The binder covers a mostly helical patch of NreB, an oxygen sensor histidine kinase from Herbaspirillum, where aromatic and aliphatic side chains lie among charged ones. The binder, a 63-residue miniprotein, meets this surface with its second and third helices. All structures and outcomes here are computed predictions, untested by experiment.

Target sequence: MLHDSISGDRHQEALSLAEKIREQERARIARDLHDELGAHLTGIKMALGQLRESLAQPAGMDKPLEHAQYAEKLIDEAGDAMHGIIDDLCPPIVEFGLAEALEWQSRMFTRQTGIVCRQRCAEGLEQLNEFEVISLFRIVREALNNVAKYAQAENATVTVEHDGQILTLRIEDDGRGFDPAAAARGGSGLGNMRRRAQALDGTLQLDTAPGKGTAIRVAVPVAH

Starting binder: MKELILNAYKRYSKNPTPENIYRMAFNWKLLKIMGLVTDEEFRKQMRYMKKLFVKAAKKEADQ

Modelled complex:
């Protein structure tokens, strides 16, 4: 603060931006949790009501068993929804580290989309703190989501390199690309990815043209 | 509740594919969130599962 106010100002801006991103994420998660749990709880209540009516009848046990099975199915679905929200909020794979999280993300991406995704991570990523790991992971996840939605790609790569002071993250695909000027109005995750890079005091560059695929490059200072 | 989560963990640990190790990690995260394990226990298990995950992922890549 005393003499290098430019560096201190960018650090404070990054912390403020990180708080805003975190608050928006919490609000989104709270809405998703409320909506998903509310719907499942209502269904479970209705199924239990139907079970109660079936048990009041002298007929056999087929109807009560069907109602009990349906209630169990709804509980399982609520559990799956909760697991999805928790995975979105604080994915357990991030606890293993960035390289492991990206390996998992690439594997699941290929399984879900059929697009071959390979990852390459330099050694020495264990020095990253939790906020750096989760922020970079969420950038990759959003970039791969865009590949799935828009690229019509056959291949994607995720590359992480560093020189001890600057970490470079690249997400590339061999899809159709687009004109960046024409796509400026998209409700894409690009703004979110740029904000997450800024929260790490980094930058995001987009390199794309029609027929040339798309590359996202993120550069982040990682000197501790 | 802890017992149900741990029984699922035991099932996954018998076949440690990357997917099953991920499910083991999810179950331990749930235990931590619910306050049913200490931070120390959680970190110990995450380090163990990380080693299993790296090994399992390399094994599948070599096939």

Each mutant is made from the incumbent, the best design so far, and compared with it. All mutations are in the binder.

The first mutant combines F26Q and F53Y. F26, on helix 2, packs against the target's H83, I86 and P92; F53, on helix 3, lies against I93, F96, E100, E103 and W104. The modelled interaction gets stronger, and both mutations are kept. Q26 hydrogen-bonds to H83 and D87, while Y53 retains the ring's packing and hydrogen-bonds to E103. Supplying partners for these polar target residues probably helps, though the credit cannot be divided.

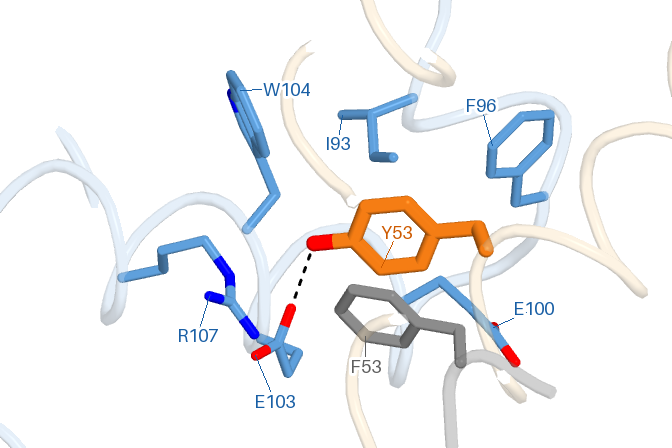
F53Y amid target I93, F96, E100, E103, W104 and R107, with the old side chain gray, the new one orange and target residues blue. These views use one predicted model apiece and draw its polar contacts as dashes; the text follows the consensus of the predictions, so the two can differ.

N27Y replaces an asparagine that now hydrogen-bonds to the target's H83. Predicted binding is about the same, so the incumbent stays. Tyrosine keeps the bond and adds packing on H83, apparently to little benefit.

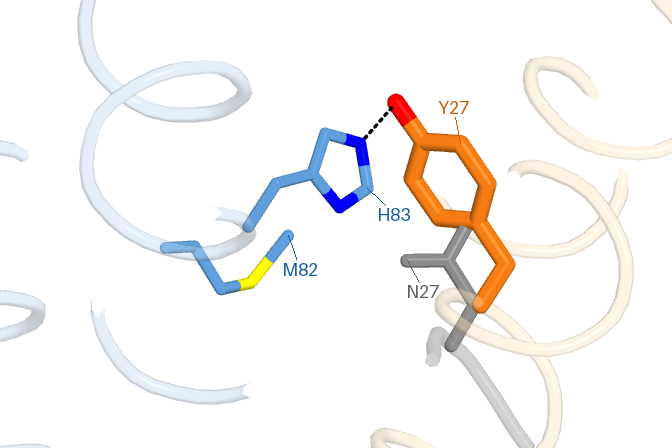
N27Y beside target M82 and H83.

M49A shortens a side chain resting on the target's F96, while Y53F removes the hydroxyl bonded to E103. This mutant comes out behind in the prediction. A49 still reaches F96, but F53 loses both E100 and E103. Either the smaller side chain or the missing hydroxyl could be responsible.

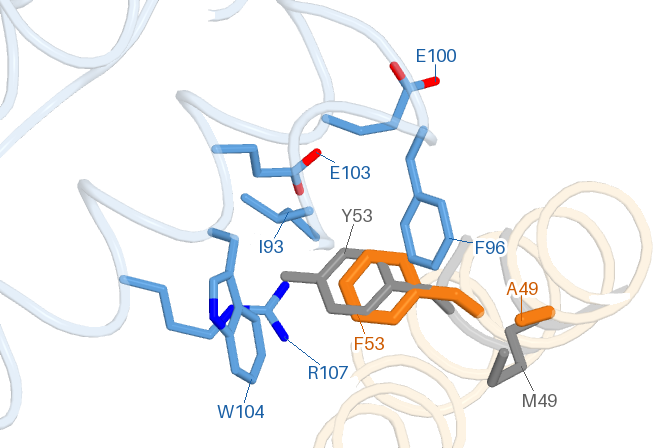
Y53F and M49A, with target I93, F96, E100, E103, W104 and R107.

Y53F is next paired with Y22T. Y22 hydrogen-bonds to the target's D87 and packs on D87, P92, I93 and W104. Together they are predicted to impair binding severely. T22 reaches only W104, F53 again loses the glutamates, and the binder's P18, E19 and A25 shed contacts. Threonine is probably too short to span the surface that tyrosine covers.

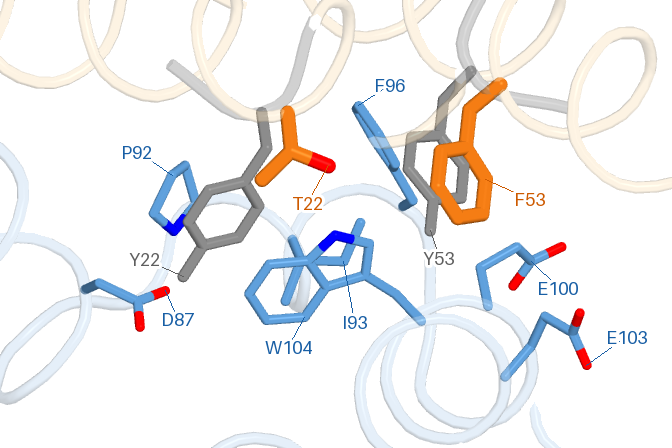
Y53F and Y22T, with target D87, P92, I93, F96, E100, E103 and W104.

Y53I exchanges the ring lying against the target's I93, F96 and W104 for a branched chain, and E60Q neutralizes a salt-bridge partner of R107. The modelled interaction gets far weaker. No reliable bound arrangement emerges, so there are no new contacts to interpret, although losing so extensively packed a ring is a plausible cause.

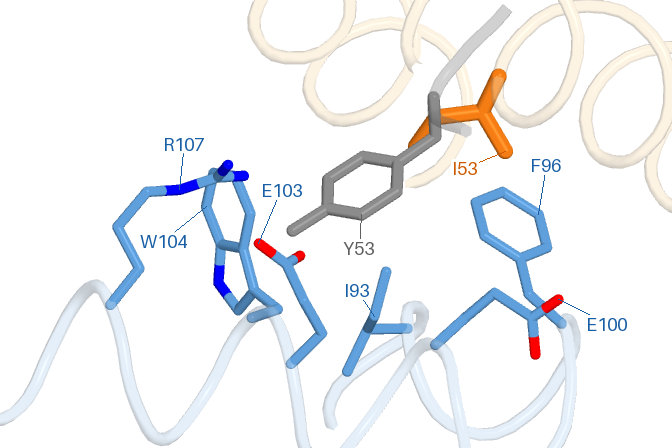
Y53I, with target I93, F96, E100, E103, W104 and R107.

K29R and K50Y alter two lysines. K29 packs on the target's I86 and C90 and forms a salt bridge with E95; K50 packs on F96 and hydrogen-bonds to its backbone. In the prediction, the pair falls far behind. The binder's placement is again uncertain, and this mutant alone cannot show which mutation is at fault.

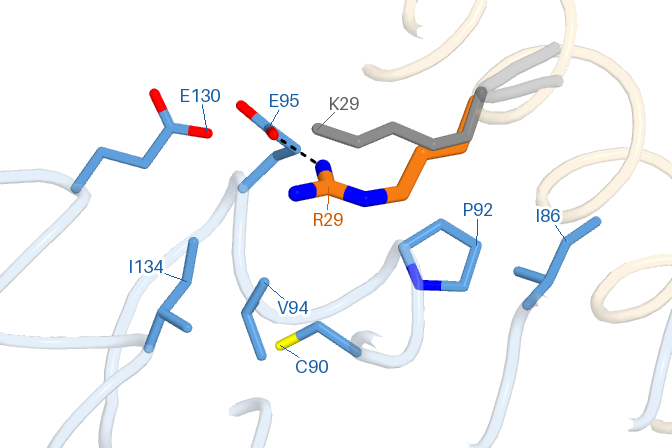
K29R, with target I86, C90, P92, V94, E95, E130 and I134.

I33V trims a residue that only grazes the target's C90, and E60Y replaces the glutamate paired with R107. Modelled binding hardly changes, and neither is kept. V33 packs on the target's L33, while Y60 makes only faint contact with R107. That salt bridge seems dispensable, unless other changes offset its loss.

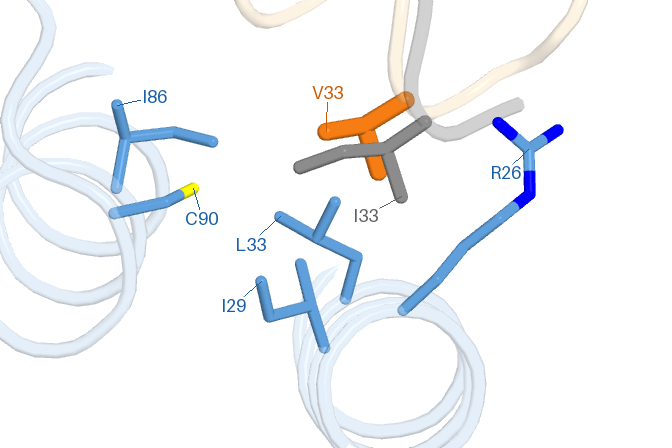
I33V near the target's R26, I29, L33, I86 and C90.

K29M removes the charge paired with the target's E95, and A57V enlarges a residue just brushing E103 and R107. The mutant comes out ahead in the prediction and becomes the incumbent. M29 packs on I86, C90, P92 and E95, V57 packs on E103, and the binder's E19 gains a salt bridge to R107. Methionine's flexible, nonpolar chain plausibly suits this largely hydrophobic patch, but valine may contribute too.

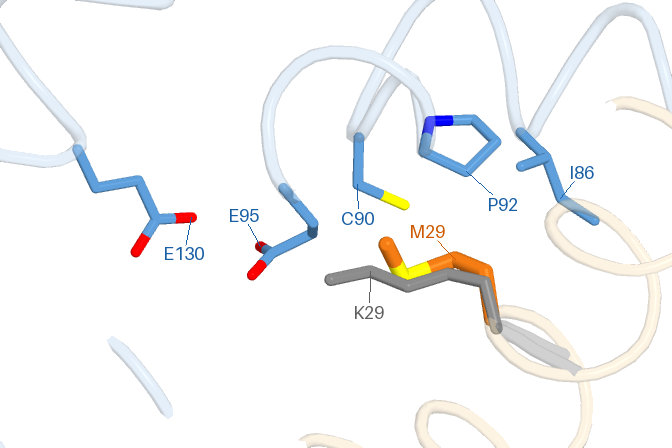
K29M, with target I86, C90, P92, E95 and E130.

E19A and V57A shorten two side chains: E19 packs on the target's W104 and pairs with R107, and V57 rests on E103. The modelled interaction weakens. Both alanines are left at the limit of contact, so the cost could reflect lost packing, the lost salt bridge, or both.

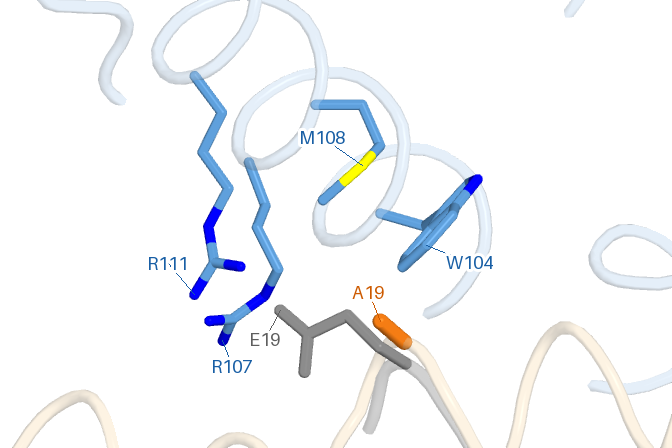
E19A, with target W104, R107, M108 and R111.

M46F puts a ring where methionine packs on the target's E95 and F96. The prediction is essentially level, and methionine stays. F46 also reaches P92, but the binder's A25 loses that same contact, so this may be an even trade.

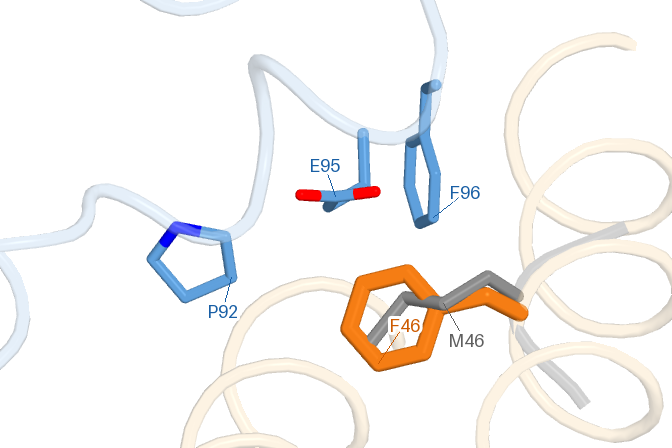
M46F beside target P92, E95 and F96.

Y22F and Y53F remove the hydroxyls bonded to the target's D87 and E103, respectively. Predicted binding suffers greatly. Both rings still pack on I93 and W104, but the hydrogen bonds vanish, F22 loses D87 and P92, and F53 loses E103. Aromatic bulk alone appears insufficient, although the importance of each hydroxyl remains unresolved.

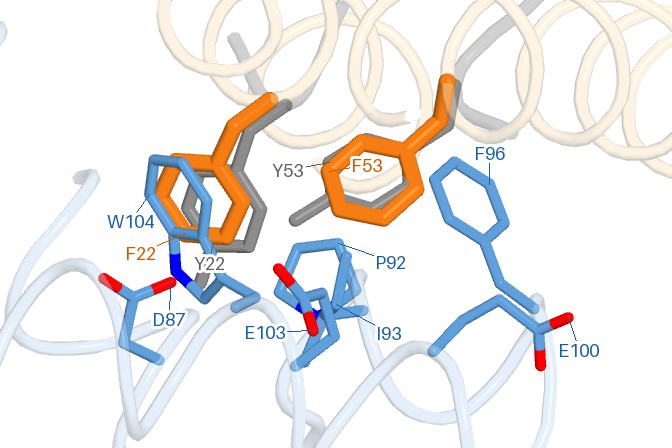
Y53F and Y22F, with target D87, P92, I93, F96, E100, E103 and W104.

M29F and I33L come next. M29 lies across the target's I86, C90, P92 and E95, and I33 now packs on the target's I29, L33 and C90. The pair is predicted to impair binding. F29 misses E95, and L33 of the binder leaves C90 and barely reaches its other partners. Shape probably matters here as well as hydrophobicity.

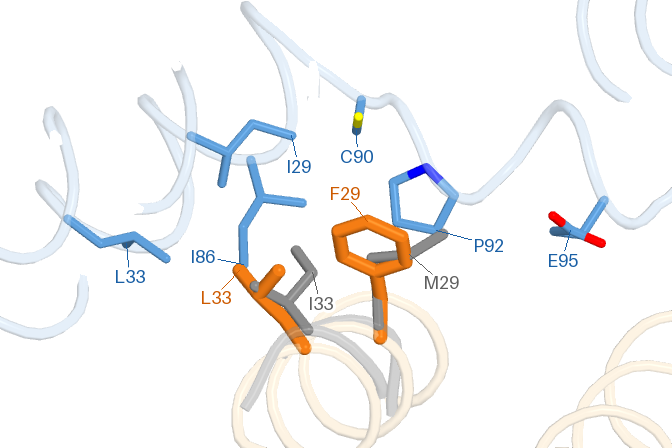
M29F and I33L, with the target's I29, L33, I86, C90, P92 and E95.

K50Y is now tried alone, replacing the lysine bonded to the backbone of the target's F96. The modelled interaction becomes much weaker. Y50 packs on F96 and E100 but lacks the hydrogen bond, and the binder's distant P18 and E19 lose their contacts with R107 and W104. Lysine may help seat the whole binder. This mutation could also account for the earlier result with K29R, leaving arginine's effect unknown.

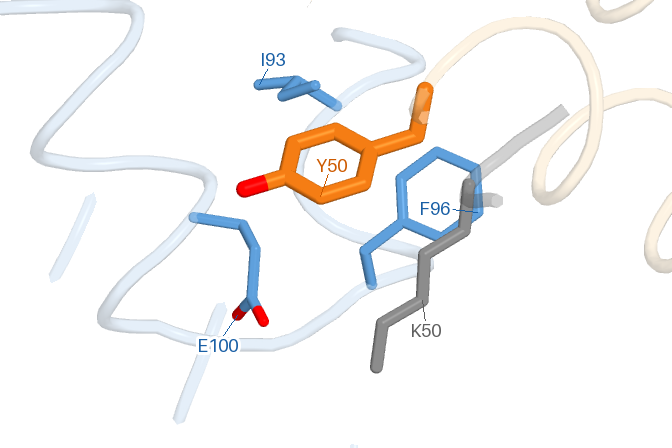
K50Y, with target I93, F96 and E100.

T17I changes a loop residue with no consistent target contact. It makes no appreciable difference to predicted binding and is dropped. Isoleucine finds no lasting partner either, which likely explains the indifference.

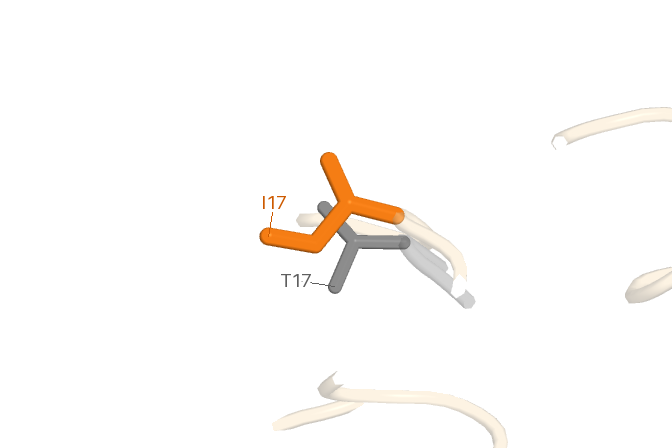
T17I, with no target residue close enough to draw.

L30Q puts an amide in place of a leucine packed on the target's M82 and I86. It is predicted to improve binding and is kept. Q30 only skims M82 and H83, and the binder's A25 and I33 lose contact with the target's P92 and I29, respectively. The contacts do not explain this gain.

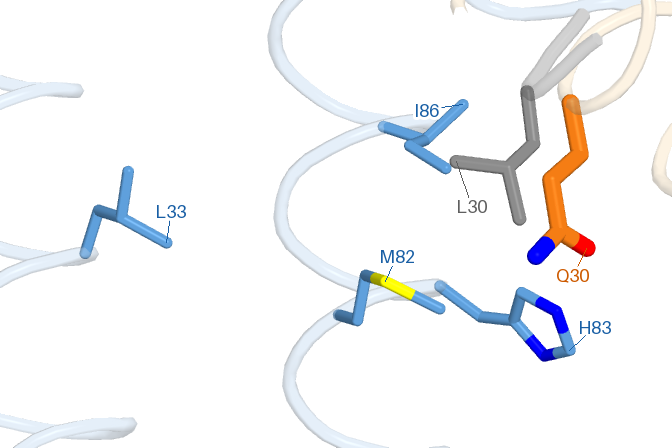
L30Q near the target's L33, M82, H83 and I86.

The best design overall carries F26Q, K29M, L30Q, F53Y and A57V. It comes out far ahead of the start in the prediction, with a confidently modelled interface.

Final binder: MKELILNAYKRYSKNPTPENIYRMAQNWMQLKIMGLVTDEEFRKQMRYMKKLYVKAVKKEADQ

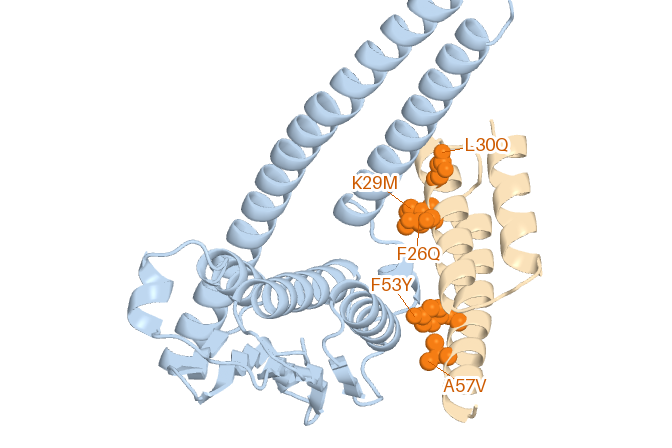
The final complex, with the target pale blue, the binder pale orange and side chains that differ from the start as orange spheres.

For this target, the predictions favor hydrophobic packing with well-placed hydrogen bonds. Binder positions 22 and 53 suit tyrosine, whose rings cover the target's I93 and W104 while their hydroxyls reach D87 and E103. Position 50 suits lysine, bonded to the backbone of F96, a target residue also covered by the binder's I21, A25 and M49.

Around this core, the favored combination has glutamine at 26 facing the target's D87, methionine at 29 across I86, C90 and P92, glutamate at 19 near R107 and R111, and valine at 57 against E103. Support for these comes from paired mutations, whereas glutamine at 30 is favored on its own, for unclear reasons. Positions 17, 27, 46 and 60 appear more tolerant.

The predictions argue most strongly against tyrosine at 50 and against combinations that strip the hydroxyls or rings from 22 and 53. They also give no reason to add bulk simply to gain contacts.